# Binding an exposed strand edge of ribosomal protein uL24

The edge of a β-strand offers backbone hydrogen bonds, but a binder can only claim them by also accommodating the side chains around it. On large ribosomal subunit protein uL24 from an Omnitrophica bacterium, those side chains mix acids, bases and hydrophobic groups, so a partner must satisfy charge and shape together. Every structure and binding outcome here comes from prediction, with nothing measured experimentally.

Target sequence: MLRIRKNDQVMVMAGKNKGKTGKIVRVLPKAGKAVVENINVMKKAVKKSDTYPQGGYVELEKPLSLSNLMLVDKKLNQPTRFTVKVLEDGGKIRIAKKSGETL

Starting 63-residue minibinder: GVVFRYGDEELEVVIERVSEDMWRVYVYLEDGSNLRAPFPKPPKSAEDAAKLIYDTNRDDLEQ

Predicted starting complex, target first:
Amino acid sequence: MLRIRKNDQVMVMAGKNKGKTGKIVRVLPKAGKAVVENINVMKKAVKKSDTYPQGGYVELEKPLSLSNLMLVDKKLNQPTRFTVKVLEDGGKIRIAKKSGETL
Amino acid sequence: GVVFRYGDEELEVVIERVSEDMWRVYVYLEDGSNLRAPFPKPPKSAEDAAKLIYDTNRDDLEQ
Repeated sequence: MLRIRKNDQVMVMAGKNKGKTGKIVRVLPKAGKAVVENINVMKKAVKKSDTYPQGGYVELEKPLSLSNLMLVDKKLNQPTRFTVKVLEDGGKIRIAKKSGETL
Repeated sequence: GVVFRYGDEELEVVIERVSEDMWRVYVYLEDGSNLRAPFPKPPKSAEDAAKLIYDTNRDDLEQ
């Protein structure tokens, strides 16, 4: 079980995106990274051309290191640590430390 | 989406109609990054649109 999964609400805890929150849209387990929706996005101007007559901006959305992300406790609306509870059938759930909410 | 090789990179191109007068072209990269740009009408060639979008950001992708 990955500690952070697709659709988790997370906050960025370090770097230029520190303090931003968003939903995980993809986890890259081998790289230890995840793409968080609309976070770590760069814009670059594109001149008018035959392919792109109106000009504008291209956006680049890059993955973030999982070590810099924390789950957001929806009840408290703040980043939280969690414990993993192993159920009798071997299943695992995540429990927010302060609120006791299942994540 | 359409998958093709451009240089040393495999690109996956997806075109989404966002509204009546707006399309968005997404280019998905092997490292998990994605590029996107709005178009006022569907591009004539998905591959050419993807190449333009990719080439515009080459320096940032190599970092």

The binder's fourth strand pairs with target Glu59 and Glu61, while its helix rests against target Lys44, Val46, Thr51, Tyr52, Val58 and Leu60. All mutations are in the binder. Each design is made from, and compared with, the baseline, meaning the best sequence so far.

## The pairing strand and its neighbours

The first design is S33D+F39Q. On the pairing strand, binder Ser33 rests against target Lys62, and binder Phe39 against target Tyr52. For predicted binding, the pair is very harmful, and the baseline stays. No reliable complex emerges, so the loss of aromatic packing is only a possible explanation.

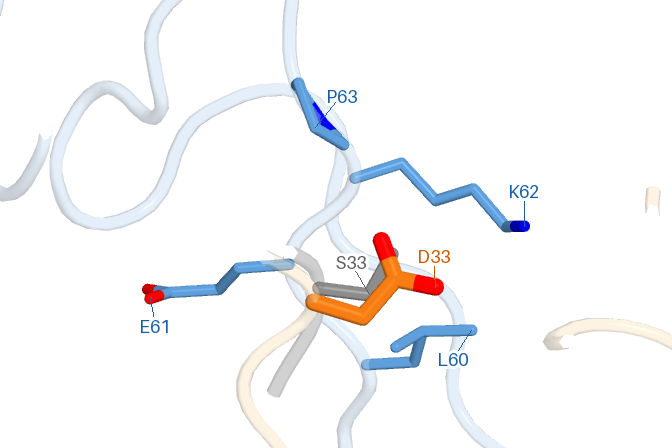
S33D beside target Leu60, Glu61, Lys62 and Pro63, with the old side chain gray, the new one orange and target residues blue. Each close-up shows one of several predicted models, with close polar atoms joined by dashes; the description keeps to bonds found in a majority of the models.

L35Y+P38A+N57L changes a leucine touching target Val58 and Leu60, a proline whose backbone hydrogen-bonds to target Tyr52 and Gln54, and a helix asparagine grazing target Lys44, Val58 and Leu60. All told, this variant is predicted to bind more weakly and is dropped. The binder docks differently: its Tyr35 hydrogen-bonds to target Arg26, its Ala38 pairs with target Glu59, and its Leu57 skims target Glu61 and Pro63. These contacts apparently fail to compensate for the original arrangement.

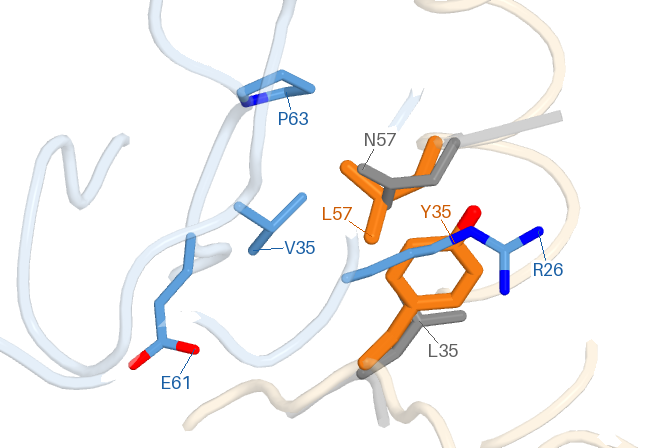
L35Y and N57L with target Arg26, Val35, Glu61 and Pro63, the old binder overlaid on the new pose.

S33Y+A37N+F39I replaces strand residues that contact target Lys62, Val58 and Tyr52, respectively. Its modelled binding falls far below the baseline's, and it is discarded. There is no dependable pose to inspect, though a polar asparagine may sit poorly against the target's valine.

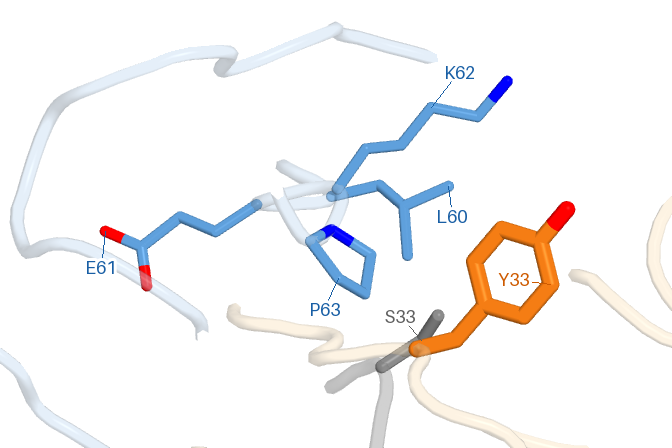
S33Y near target Leu60, Glu61, Lys62 and Pro63.

In N34L+T56S+D60L, the outgoing asparagine hydrogen-bonds to target Glu61, the threonine contacts target Lys44 and Val46, and the aspartate has a backbone hydrogen bond with target Lys62. Calculations indicate that the set strongly disfavors complex formation, so it is rejected. Binder Leu34 keeps the backbone pairing but loses the side-chain bond. Target Lys44 gains packing from binder Leu60 and a salt bridge from binder Asp59, but binder Ser56 hardly reaches it. The lost hydrogen bonds and packing plausibly outweigh these gains.

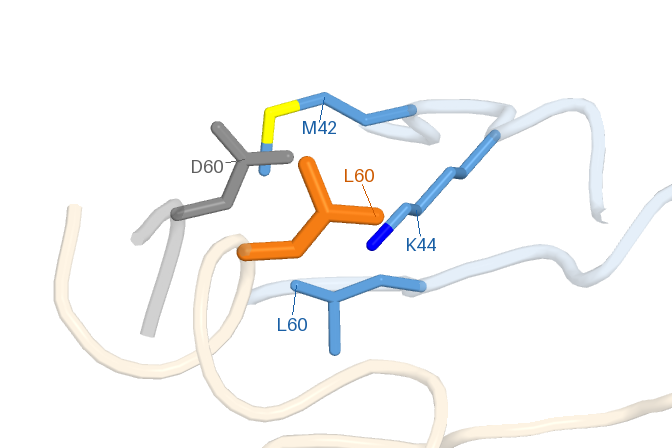
D60L with target Met42, Lys44 and Leu60.

G32F+S33H+P40S alters a glycine lightly touching target Leu28, Val35 and Pro63, the serine on target Lys62, and a loop proline on target Gln54. It greatly weakens predicted binding and is not kept. Binder Phe32 meets target Leu28, binder His33 covers target Leu60, Lys62 and Pro63, and binder Ser40 hydrogen-bonds to target Gln54. However, binder Leu35 and Leu61 lose their packing on target Val58 and Leu60, respectively, suggesting that bulk at the rim unseats the centre.

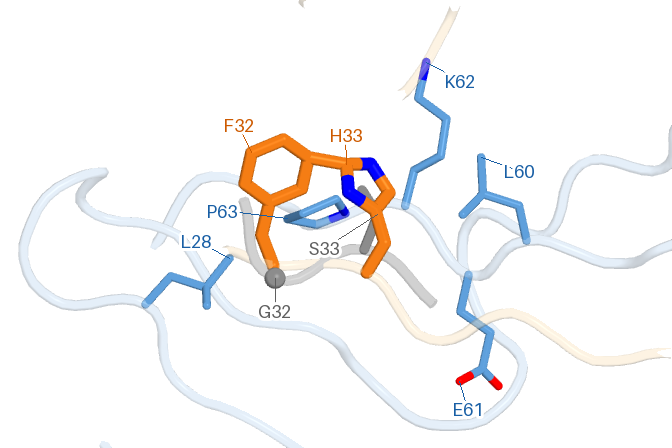
S33H and G32F among target Leu28, Leu60, Lys62 and Pro63.

## The target's tyrosine loop and glutamate pair

F39Y+L61M makes conservative changes to the residues lying against target Tyr52 and Leu60. For predicted binding, it is essentially inconsequential, and the baseline stands. Both replacements preserve those contacts, probably because their chemistry is similar. Binder Ile53 loses its packing on target Val58, and binder Asp60 its bond to target Lys62, with little apparent net cost.

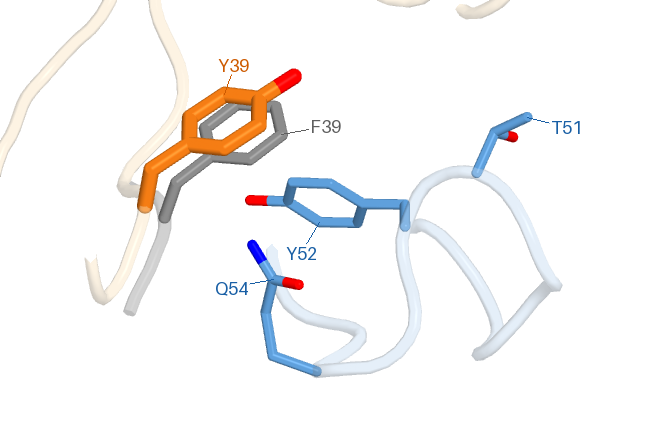
F39Y beside target Thr51, Tyr52 and Gln54.

L35F+R36D+A49L changes the leucine on target Val58 and Leu60, an alanine just reaching target Thr51, and binder Arg36. That arginine hydrogen-bonds to target Asn38 and forms salt bridges with target Glu59 and Glu61. Overall, the variant is expected to bind far more weakly and is set aside. It yields no trustworthy pose. Placing an acid between the target's glutamates is the likeliest cause, although that mutation is not tested alone.

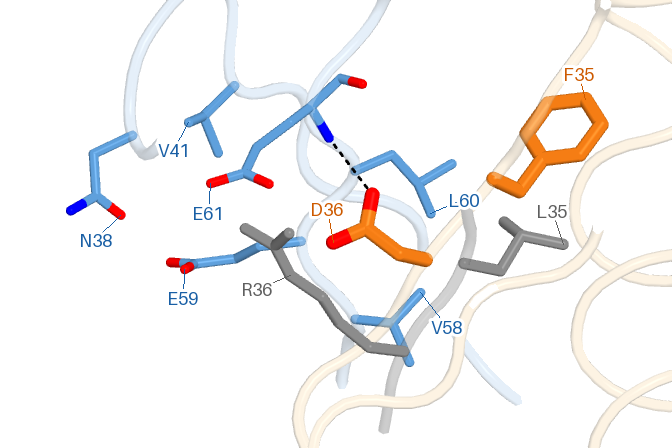
R36D and L35F with target Asn38, Val58, Glu59, Leu60 and Glu61.

P38Y+F39E replaces the proline bonded to target Tyr52 and Gln54, along with the ring on target Tyr52. Its computed binding underperforms the baseline, which is retained. Binder Tyr38 hydrogen-bonds to target Glu59, while binder Glu39 only brushes target Gln54. Binder Ala37 and Ile53 come off target Val58, and binder Pro40 off target Gln54. The original pair probably helps seat the binder against this loop.

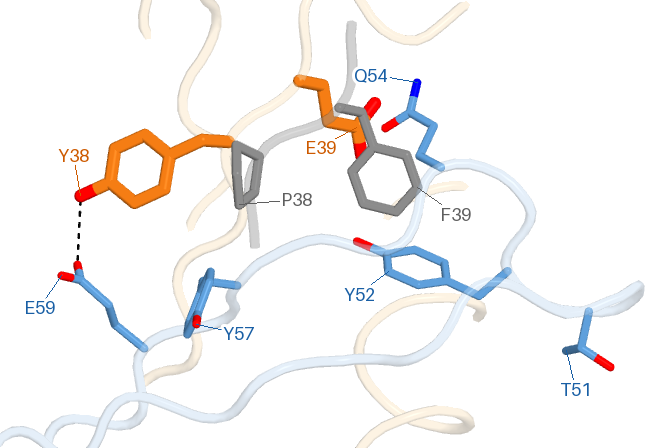
P38Y and F39E near target Thr51, Tyr52, Gln54, Tyr57 and Glu59.

Y28S+F39Y+I53F mutates a tyrosine grazing target Arg26, the phenylalanine on target Tyr52, and a helix isoleucine on target Val58. By calculation, it heavily disfavors the complex and goes no further. No credible pose is found. Since F39Y is tolerated alongside L61M, suspicion falls on the other mutations, which might disturb the binder's own packing.

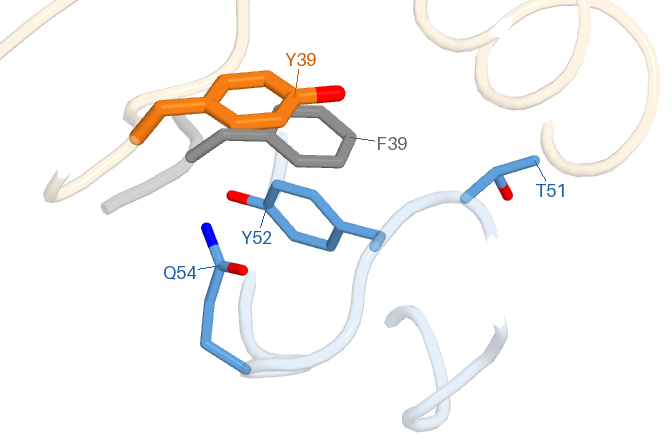
F39Y with target Thr51, Tyr52 and Gln54.

S33D+L52Q changes the serine on target Lys62 and the helix leucine on target Thr51 and Tyr52. It sharply weakens modelled binding and is dropped, with the binder's placement left uncertain. Glutamine may be too polar for this contact, but S33D appears in an earlier large loss and could also be responsible.

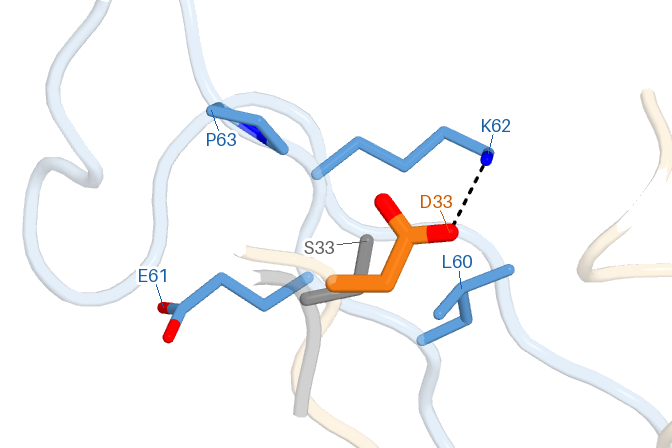
S33D alongside target Leu60, Glu61, Lys62 and Pro63.

D31F+N34E replaces a loop aspartate skimming target Leu28 and Pro63, and the asparagine bonded to target Glu61. The predicted effect on binding is severely harmful, so the baseline holds. Binder Phe31 finds only glancing contacts. Binder Glu34 keeps the backbone pairing but brings its negative charge close to target Glu61, probably exchanging a hydrogen bond for repulsion.

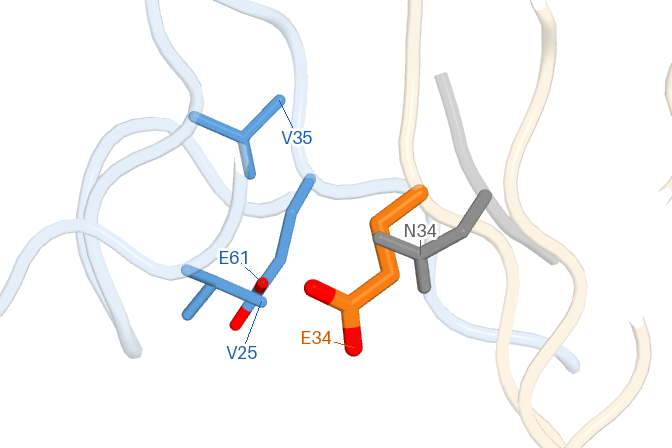
N34E with target Val25, Val35 and Glu61.

R36H+F39L alters the arginine bridging the target's glutamates and the ring against target Tyr52. Taken together, the variant binds much more weakly in the model and is rejected. Binder His36 hydrogen-bonds to target Glu59, but the salt bridges and the bond to target Asn38 disappear. Binder Leu39 scarcely reaches target Tyr52. Histidine's shorter, mostly neutral side chain and the missing ring at position 39 may both contribute.

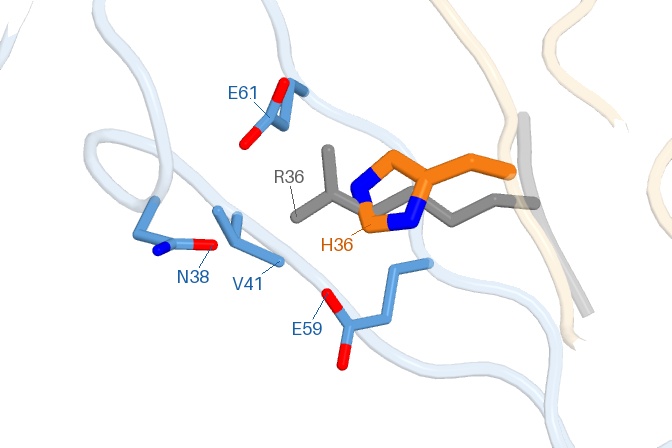
R36H among target Asn38, Val41, Glu59 and Glu61.

## The helix face and adjoining strand

L52F+N57M changes the leucine on target Thr51 and Tyr52, and the asparagine that only grazes target Lys44, Val58 and Leu60. Its predicted binding outperforms the baseline, and both mutations are carried forward. Binder Phe52 keeps the leucine's contacts and adds target Val46, while binder Met57 lies across target Met42, Lys44, Val58 and Leu60. Binder Thr56 shifts its packing onto target Val58 as binder Leu35 and Ile53 leave it. Broader nonpolar coverage is the likely benefit, though neither mutation can be credited separately.

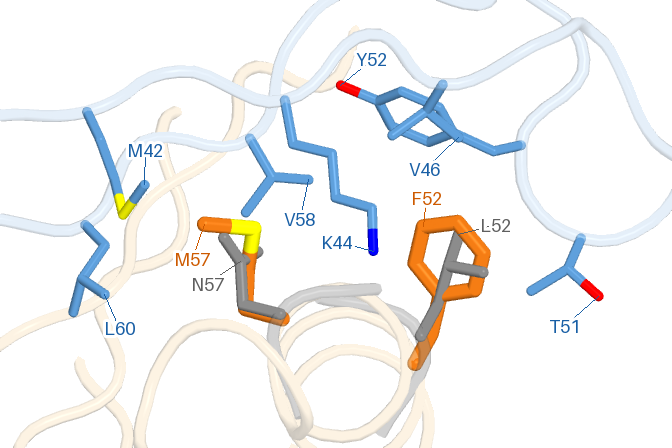
L52F and N57M with target Met42, Lys44, Val46, Thr51, Tyr52, Val58 and Leu60.

On this new baseline, S33Y+N34V+R36K replaces the serine on target Lys62, the asparagine bonded to target Glu61, and the bridging arginine. Calculations show complex formation to be strongly disfavored, and none of these mutations is kept. Binder Lys36 preserves the salt bridges and the bond to target Asn38, and binder Tyr33 spreads over target Leu60, Lys62 and Pro63. Binder Val34 touches target Val35 but cannot make the side-chain bond to target Glu61. That loss may matter, but the contacts do not fully explain so large a decline.

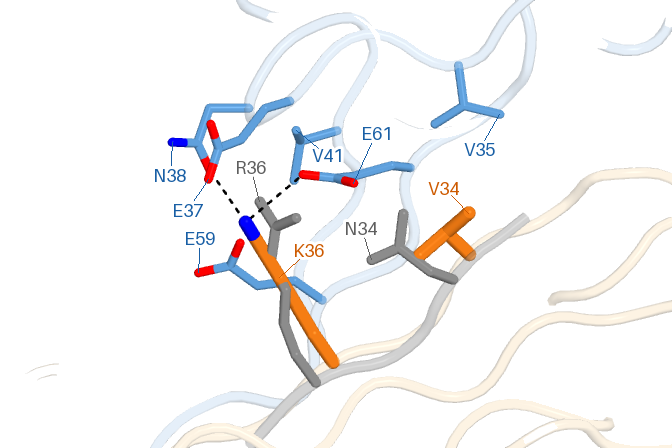
R36K and N34V near target Val35, Asn38, Glu59 and Glu61.

L35H+P40H substitutes the leucine resting on target Leu60 and the proline on target Gln54. It weakens expected binding drastically and is discarded. No reliable pose shows why, although burying a polar ring or loosening the binder's loop could be costly.

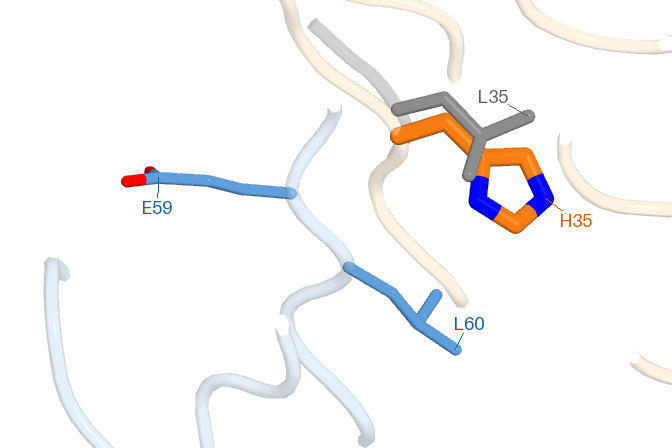
L35H beside target Glu59 and Leu60.

L35I+F39Y+T56V changes that same leucine, the ring on target Tyr52, and the threonine that touches target Val58 and hydrogen-bonds through its backbone to target Lys44. For predicted binding, the combination is beneficial, and it becomes the baseline. Binder Val56 keeps the backbone bond and nestles against target Lys44, Val46 and Val58, while binder Met57 gains target Lys43 and Glu59. Binder Tyr39 stays on target Tyr52, and binder Ile35 makes only light contact. Exchanging threonine's hydroxyl for a methyl plausibly suits this nonpolar patch, but its effect is not isolated.

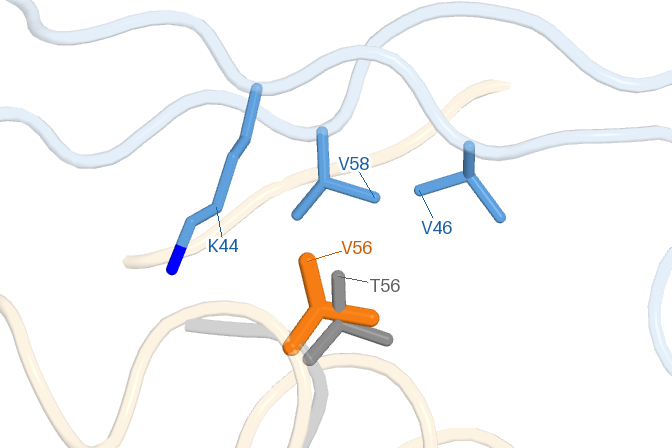
T56V with target Lys44, Val46 and Val58.

## The interface as a whole

The best design overall carries L35I+F39Y+L52F+T56V+N57M. It is predicted to bind better than the starting sequence, and its interface is modelled with confidence.

Final sequence: GVVFRYGDEELEVVIERVSEDMWRVYVYLEDGSNIRAPYPKPPKSAEDAAKFIYDVMRDDLEQ

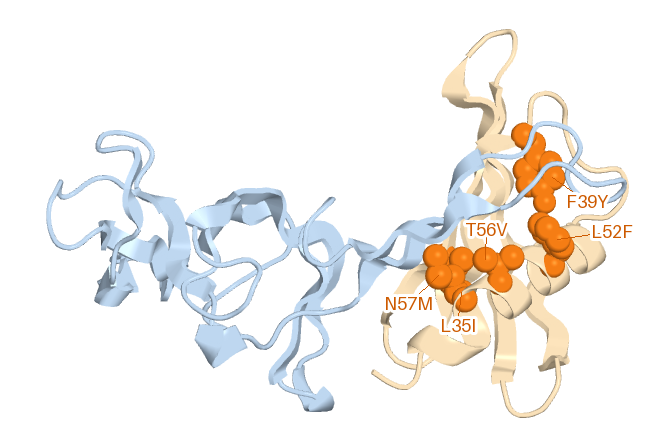
The final complex, with the target pale blue, the binder pale orange and side chains that differ from the start as orange spheres.

The predictions favor a binder that pairs with the target's strand and complements its acids. Binder Asn34 supplies a neutral hydrogen-bonding side chain for target Glu61, and binder Arg36 a long, positive one for target Glu59 and Glu61. Beside them, the favored designs keep a small Ala37 on target Val58, and an aromatic residue at binder position 39, flanked by prolines, against target Tyr52.

On the binder's helix, the predictions favor hydrophobic Phe52, Val56 and Met57 over the patch around target Val46, Tyr52, Val58 and Leu60. Binder Ile53 and Leu61 add packing, and binder Asp60 ends up in a salt bridge with target Lys44.

Because the mutations come in groups, the cautions are tentative. The predictions argue against acids facing the target's glutamates, nonaromatic residues at binder position 39, and bulky rings at binder positions 33 and 35. They favor preserving the strand's polar contacts while extending the helix's nonpolar coverage.